# Fitting a nanobody to a Flavobacterium GLPGLI family protein

The surface this nanobody covers, on a GLPGLI family protein from Flavobacterium, is built from short helices and neighbouring loops, with nonpolar side chains lying among charged ones. None of these binders has been made or assayed, so every structure and outcome is a computed prediction.

Target sequence: MKKLLILGLLFLAHYSFSQHIEFLRKNDSIEDPKYRQFIYLTEKTDLANARLIATVKATGELKNVVRLFDKIKSETQKYGANAFKFESFRKLDNATGELILSTFFCEDALFEANVIHIPKNKIFVYGSQDLTENKTQSYKVQGEKYEIGNGQFKVFDVKIGEEIKVSKGGFTGMALWIKRRENEYSTFLSFSGIGMTGIGIGPANVGVGVNITTGRITRIEPNLALALLKIYSEQQ

Starting nanobody: DVQLQASGGGSVQAGGSLRLSCVASQNVDSFNVVGWYRQVPGSQRERVALILAFFILYAGSVEGRFTISRDNAKNSIYLQMNNLKPEDSAVYYCRAKNSPTYWGQGTQVTVSS

Predicted structure:
Amino acid sequence: MKKLLILGLLFLAHYSFSQHIEFLRKNDSIEDPKYRQFIYLTEKTDLANARLIATVKATGELKNVVRLFDKIKSETQKYGANAFKFESFRKLDNATGELILSTFFCEDALFEANVIHIPKNKIFVYGSQDLTENKTQSYKVQGEKYEIGNGQFKVFDVKIGEEIKVSKGGFTGMALWIKRRENEYSTFLSFSGIGMTGIGIGPANVGVGVNITTGRITRIEPNLALALLKIYSEQQ
Amino acid sequence: DVQLQASGGGSVQAGGSLRLSCVASQNVDSFNVVGWYRQVPGSQRERVALILAFFILYAGSVEGRFTISRDNAKNSIYLQMNNLKPEDSAVYYCRAKNSPTYWGQGTQVTVSS
């Protein structure tokens, strides 16, 4: 009997492995029944007017590293967090990792100061969120072939007015054309459905949002995508 | 010296809809922040909706009923207001910010019971 799998408070019917949450610091809650935002705060952003809600450690499986992020988000939004700062990520072993975020309640002025530090005029491409495997995926940008590994990202600069074609899976796959205007913010792309939940099998453009194709391109929610830049490694 | 012209206000009964428009004298995608605010006499101007890059913030009282959008080709910022309530009555102002902040002149929205 392998004893490394303990389904703590998480029932077997819901998870193969449990995510464990530890509050390293926790302040008094803020009342906000409709917090849907969880905004990435850059390291350049002055946090003097930010109210720390909690510093939280998530420990769990690396089969989908996004689950560590999602667990911290859901647990700290209960206490009024609408923003987060990356503190650290590390692999504990080949199957398990640790993510630490500090979470805050921020008002509009701080978000306005933060936005000037967010990358512009870039396309970010992300490998799979499964950090337990060392696999690669092929794709094309402007007809040129590239590969991206699990837990890696790559950056493409875009000239203003240039239309950039990104494609996956050849003729029977998917293509996306991205045209940049001056000072437009970046696009974050996945071939692995990063951040998507409840994906069903069905025809393209039916209900649940998964195309049955030889290649799929989806946009990642920007705050998650920015966090993944700190968790992932940049491909050269 | 950026000019913002807001329009689309008016009178509507509760449960109705209005669409506010704001046209900028320069390219709206050059602003880090665009949004809509509202003010009733004797109160401070309050945020209704903001676009911060690809992040959108709504006041809790309007979330699910109001939608902010921008059309960079038309240098325009929009606020679609559905299921309007009497407490939504106010002067609505559009805002754009890059370095200084610019404000539109405001457009009156009146929602009757």

Residues are numbered sequentially along each chain, without an antibody numbering scheme. Each variant makes one substitution in the baseline, the best binder so far.

## 1. Ile56His

Problem: The binder's Ile56, in CDR2, hydrogen-bonds through its backbone to the target's Gln37. Does Ile56His make the binder stick better?

Solution: No, predicted binding stays roughly where it was, and the baseline stands. His56 only grazes Gln37, suggesting that the lost hydrogen bond contributes little.

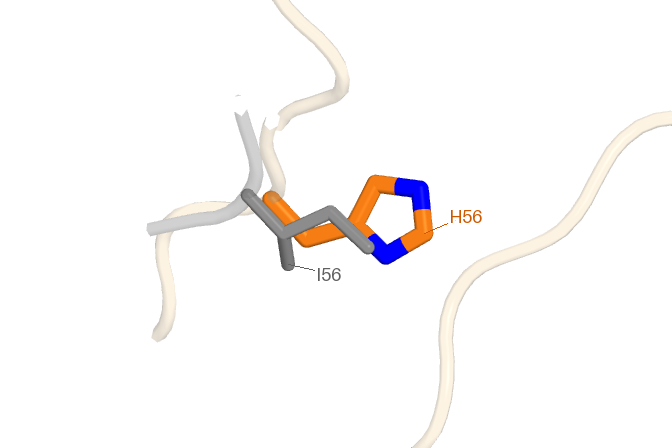
Ile56His has no target residue near enough to draw; close-ups show the old side chain gray, the new one orange and target residues blue. Only one of the repeated predictions is pictured each time, with dashes for its possible hydrogen bonds; the text counts only contacts that most of the models share.

## 2. Arg95Lys

Problem: Arg95, in CDR3, forms a salt bridge with the target's Glu112. Is the Arg95Lys version a better binder than the baseline?

Solution: No, they are predicted to be on par, so arginine stays. Lys95 makes the same salt bridge, and either positive side chain apparently serves.

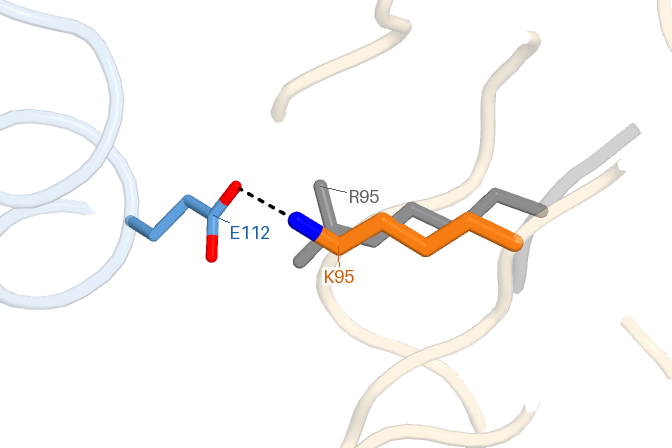
Arg95Lys beside the target's Glu112.

## 3. Ala53Tyr

Problem: Ala53, in CDR2, rests against the target's Tyr185. Would Ala53Tyr give a stronger or weaker binder?

Solution: Weaker, by prediction, so alanine stays. Tyr53 contacts the target's Val115, Lys120 and Tyr185, hydrogen-bonding to Lys120 and, through backbone, to Tyr185. However, the binder's Asn32 loses its bond to Lys120, and its Val33 leaves the target's Glu112. The large ring probably gains its contacts at CDR1's expense.

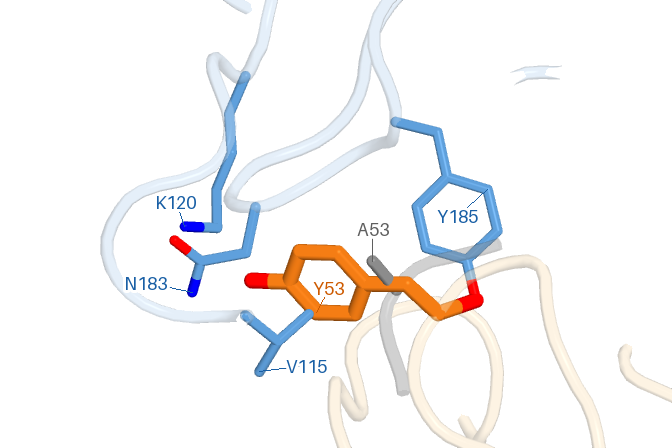
Ala53Tyr with the target's Val115, Lys120, Asn183 and Tyr185.

## 4. Asn32Tyr

Problem: Asn32, in CDR1, touches the target's Ile116 and hydrogen-bonds to its Lys120 and Tyr185. Does Asn32Tyr leave binding intact?

Solution: Yes, and it improves predicted binding, so this variant becomes the baseline. Tyr32 keeps the Ile116 contact but neither hydrogen bond. An aromatic ring may cover nonpolar isoleucine better than a small amide does, though the contacts alone do not explain the gain.

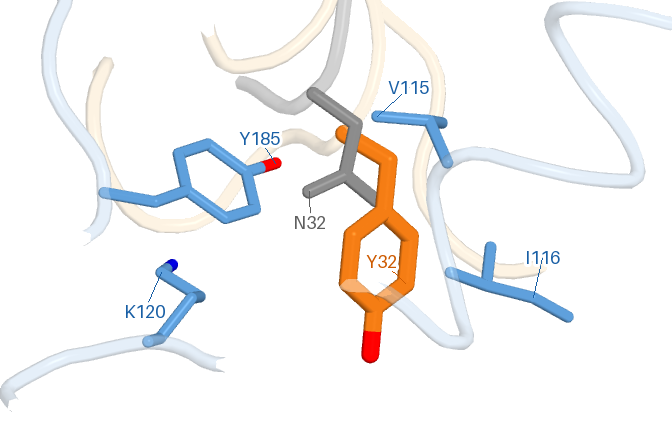
Asn32Tyr with the target's Val115, Ile116, Lys120 and Tyr185.

## 5. Val33His

Problem: Val33, in CDR1, lies against the target's Glu112. With Val33His, does binding drop?

Solution: Yes, predicted binding drops sharply, and valine stays. His33 meets the target's Val115 and hydrogen-bonds to Tyr185, while the binder shifts position. Its Tyr32 moves from Ile116 to the target's Asn183, Glu184 and Tyr185, and its Phe54 and Phe55 lose touch with Ser186 and Phe111, respectively. Histidine is probably too bulky for the original arrangement.

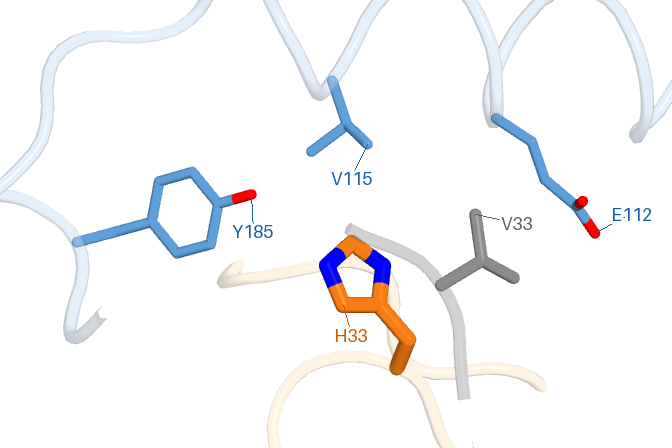
Val33His with the target's Glu112, Val115 and Tyr185.

## 6. Leu57Phe

Problem: In the baseline, Leu57 of CDR2 only brushes the target's Gln37, Asp108 and Phe111. Is Leu57Phe bad news for binding?

Solution: Yes, predicted binding suffers, so leucine stays. Phe57 presses against the target's Gln37, Ile39 and Phe111. The binder's Leu52 also reaches Phe111, while its Phe55 trades Phe111 for Asn223. The added contacts do not explain the loss, although a second ring may crowd Phe55.

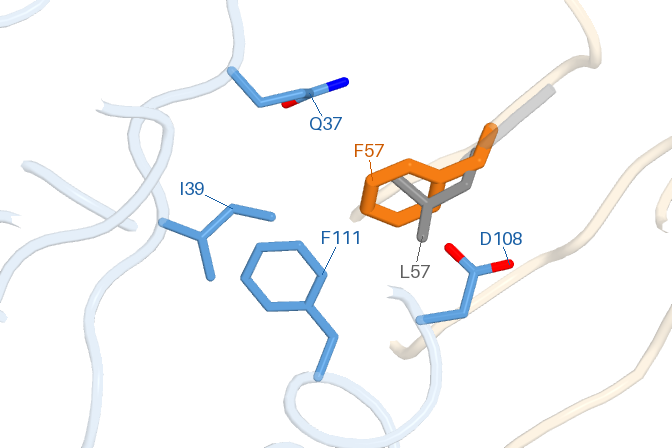
Leu57Phe with the target's Gln37, Ile39, Asp108 and Phe111.

## 7. Phe55Asp

Problem: Phe55, in CDR2, now sits against the target's Ile39 and Phe111. Does Phe55Asp make the binder stick better?

Solution: Yes, it improves predicted binding and joins Tyr32 in the baseline. Asp55 still touches Ile39 and hydrogen-bonds to the target's Asn223, despite the like charge of Glu221 nearby. The binder's Leu52 and Leu57 settle against Phe111, and its framework Glu63 forms a salt bridge with the target's Arg36, though Phe54 leaves Ser186. A short polar side chain probably suits Asn223 while making room for the leucines.

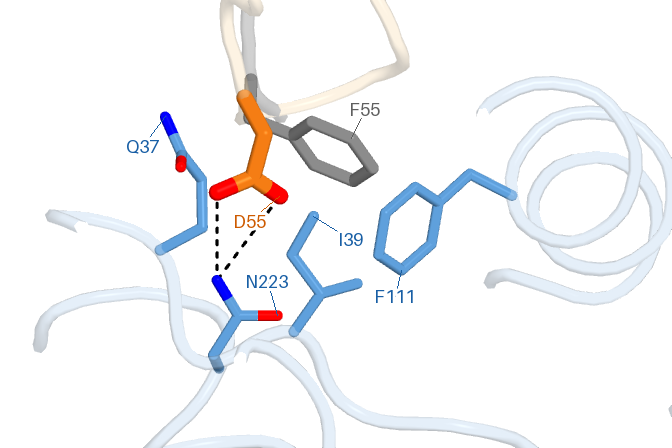
Phe55Asp with the target's Gln37, Ile39, Phe111 and Asn223.

## 8. Phe54Trp

Problem: Phe54, in CDR2, nestles among the target's Ile118, Tyr185, Phe188 and Pro222. Is the Phe54Trp version a better binder?

Solution: No, the two are on par in the prediction, and phenylalanine stays. Trp54 keeps all four partners and adds Ser186. This largely nonpolar pocket seems to accept either aromatic side chain without rewarding the extra size.

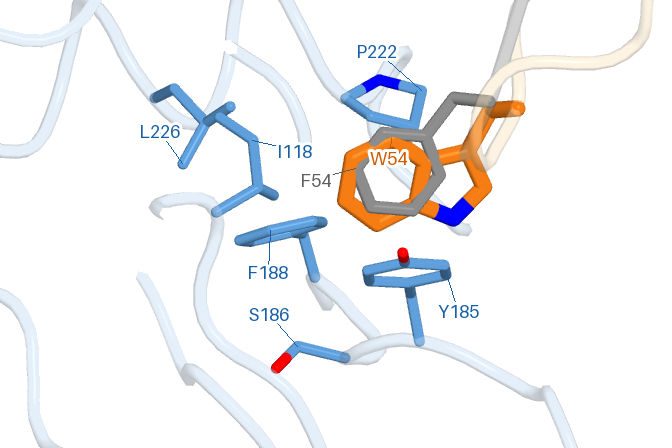
Phe54Trp with the target's Ile118, Tyr185, Ser186, Phe188, Pro222 and Leu226.

## 9. Leu57Glu

Problem: The binder's Leu57 now lies against the target's Gln37 and Phe111. Would Leu57Glu give a stronger or weaker binder?

Solution: Much weaker, by prediction, so leucine stays. The variant cannot be placed reliably on the target, leaving its contacts unknown. Putting a negative charge against Phe111 and near the target's Asp108 is plausibly costly.

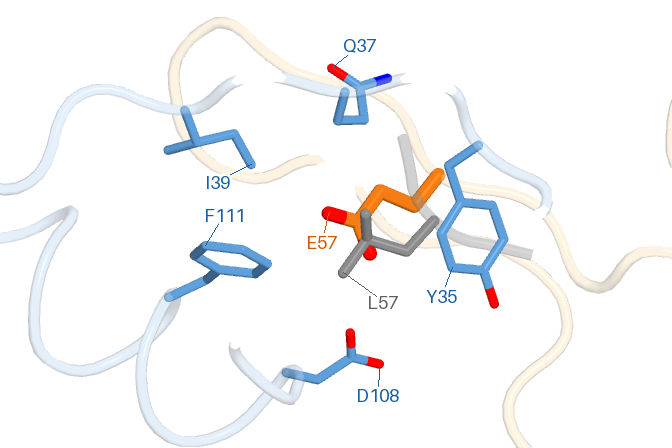
Leu57Glu with the target's Tyr35, Gln37, Ile39, Asp108 and Phe111.

## 10. Ile56Leu

Problem: The binder's Ile56 still makes its backbone hydrogen bond to the target's Gln37. Does Ile56Leu leave binding intact?

Solution: Yes, predicted binding is essentially untouched, and the baseline stands. Leu56 keeps the bond, although neighbouring Leu57 slips off the target's Phe111. With histidine also tolerated, this side chain appears to matter little.

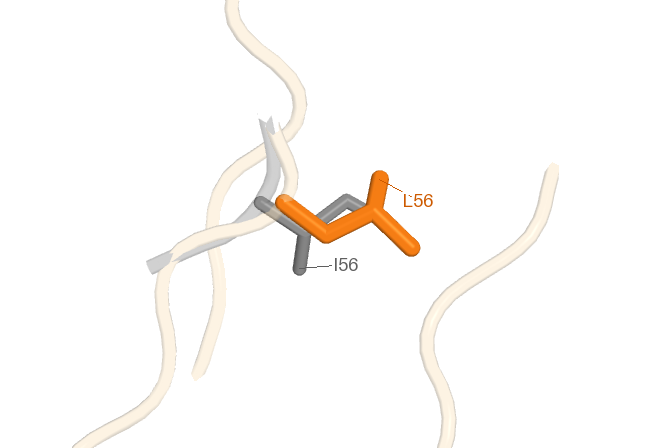
Ile56Leu, with no target residue near enough to draw.

## 11. Asp55Tyr

Problem: The binder's Asp55 touches the target's Ile39 and hydrogen-bonds to Asn223, close to Glu221. With Asp55Tyr, does binding drop?

Solution: Yes, it drops steeply in the prediction, so aspartate stays. Tyr55 retains Ile39 but loses the hydrogen bond, and the binder's Leu52 and Leu57 both leave the target's Phe111. As with phenylalanine, a ring here seems to obstruct the leucines.

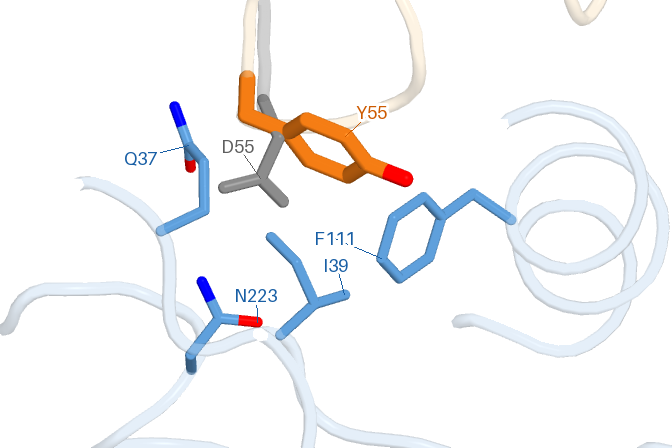
Asp55Tyr with the target's Gln37, Ile39, Phe111 and Asn223.

## 12. Asp29Gly

Problem: Asp29, in CDR1, makes only glancing contact with the target's Arg181, Glu182 and Asn183. Is Asp29Gly bad news for binding?

Solution: No, the prediction is neutral, and the baseline stands. Gly29 skims the target's Asn183 and Glu184. The aspartate side chain evidently adds little at this edge of the interface.

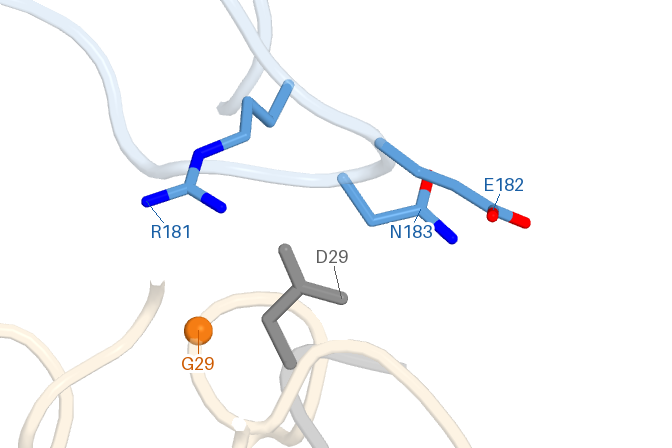
Asp29Gly with the target's Arg181, Glu182 and Asn183.

## 13. Asp29Ser

Problem: The binder's Asp29 remains loosely beside the target's Arg181, Glu182 and Asn183. Does Asp29Ser make the binder stick better?

Solution: No, predicted binding is about the same, so aspartate stays. Ser29 hydrogen-bonds to the backbone of Glu182, while the binder's Glu63 loses its salt bridge with the target's Arg36. These changes may cancel, or both may be minor.

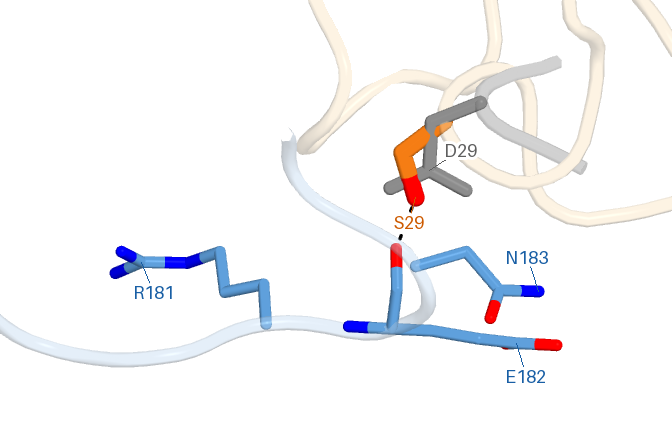
Asp29Ser with the target's Arg181, Glu182 and Asn183.

## 14. Leu50Ile

Problem: Leu50, in CDR2, leans on the target's Asp108. Is the Leu50Ile version a better binder?

Solution: No, they are predicted to be level, and leucine stays. Ile50 scarcely reaches Asp108, and the bridge from the binder's Glu63 to the target's Arg36 again disappears. Neither contact seems essential.

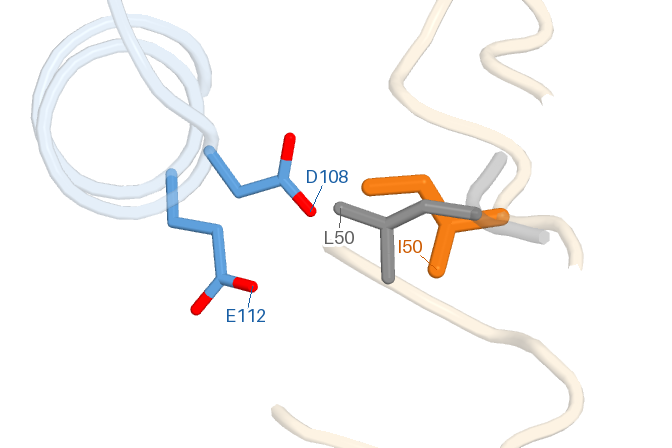
Leu50Ile with the target's Asp108 and Glu112.

## 15. Leu52Val

Problem: Leu52, in CDR2, contacts the target's Phe111 and Glu112. Would Leu52Val give a stronger or weaker binder?

Solution: Neither; predicted binding is comparable, so the baseline stands. Val52 keeps Phe111 and exchanges Glu112 for the target's Val115, which the binder's Ala53 now touches too. The Glu63 salt bridge is lost. A smaller nonpolar side chain apparently covers this helical patch adequately.

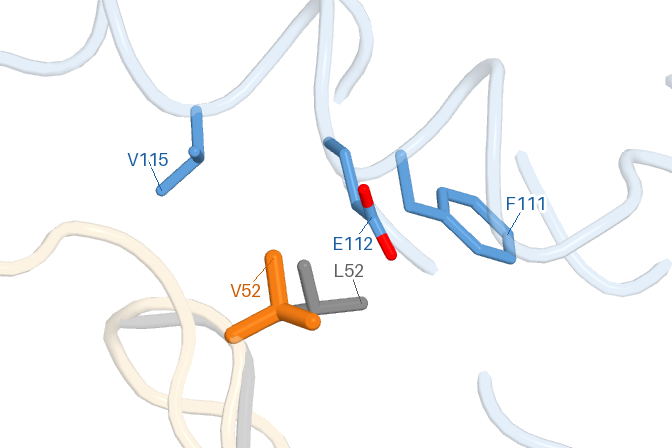
Leu52Val with the target's Phe111, Glu112 and Val115.

## 16. Phe31Gly

Problem: Phe31, in CDR1, has no lasting contact with the target. Does Phe31Gly leave binding intact?

Solution: Yes, and predicted binding improves, making this variant the baseline. Gly31 only skims the target's Lys120, Asn183 and Tyr185. However, the binder's Ser30 now hydrogen-bonds to Glu182, makes a backbone-to-backbone bond with Asn183 and rests against Glu184. Meanwhile, the binder's Tyr32 leaves the target's Ile116, and its Val33 and Leu52 leave Glu112. Glycine's small size and flexibility probably let CDR1 settle along the target's loop.

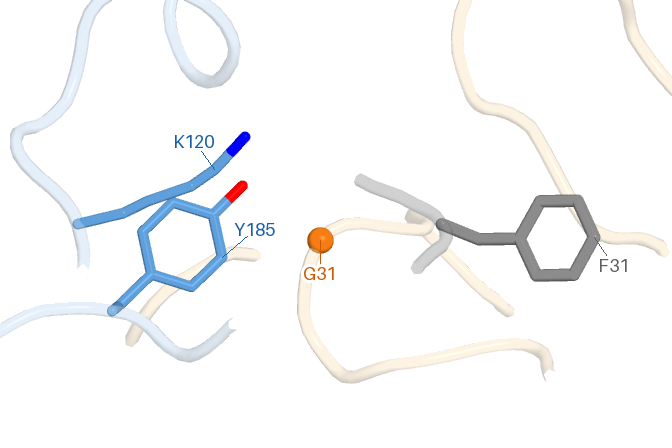
Phe31Gly, with the old binder laid onto the new pose, beside the target's Lys120 and Tyr185.

## 17. Asp55Lys

Problem: The binder's Asp55 still touches the target's Ile39 and bonds to Asn223, near negatively charged Glu221. With Asp55Lys, does binding drop?

Solution: Yes, predicted binding falls a long way, and aspartate stays. No trustworthy placement emerges, so any reason is tentative. Lysine might seem a natural partner for Glu221, but its length may fit poorly, and it cannot accept a hydrogen bond from Asn223 as aspartate can.

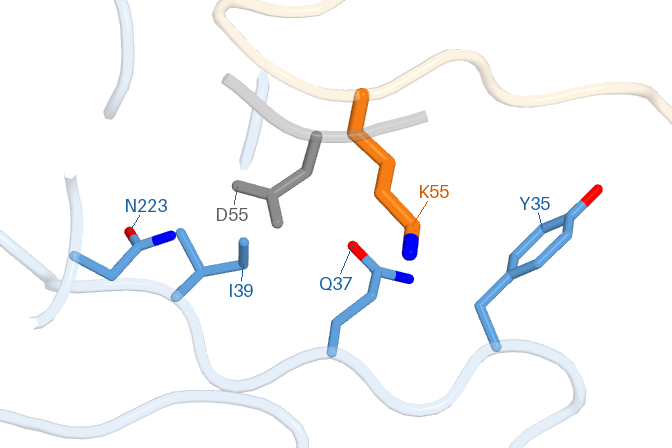
Asp55Lys with the target's Tyr35, Gln37, Ile39 and Asn223.

## What this target wants from a binder

The best design carries Phe31Gly + Asn32Tyr + Phe55Asp. It is predicted to bind far better than the starting nanobody, with a confidently modelled interface.

Final nanobody: DVQLQASGGGSVQAGGSLRLSCVASQNVDSGYVVGWYRQVPGSQRERVALILAFDILYAGSVEGRFTISRDNAKNSIYLQMNNLKPEDSAVYYCRAKNSPTYWGQGTQVTVSS

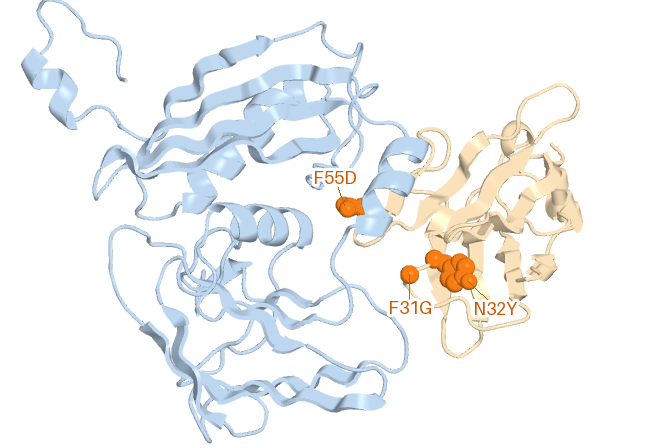
The final complex, with the target pale blue, the binder pale orange and side chains that differ from the start as orange spheres.

In CDR2, the predictions favor phenylalanine or tryptophan at 54, among the target's Ile118, Tyr185, Phe188 and Pro222. They favor small alanine at 53, short polar aspartate at 55 facing Asn223, and aliphatic side chains against Phe111: leucine or valine at 52 and leucine at 57.

In CDR1, they favor glycine at 31, which appears to let Ser30 bond with the target's Glu182 and Asn183; framework Asn72 also bonds to Glu182. Tyrosine is preferred to asparagine at 32, although its Ile116 contact is absent from the final model.

Positive side chains meet the target's acidic residues throughout: the binder's Arg47 pairs with Asp108, and Arg95 and Lys97 with Glu112. Of these, only 95 is varied, and lysine serves equally well. Positions 29, 50 and 56 tolerate the substitutions tried.

The predictions argue against histidine at 33, tyrosine at 53, aromatic rings or lysine at 55, and phenylalanine or glutamate at 57. On this surface, they tend to favor side chains that leave their neighbours room to fit over those that simply add contacts.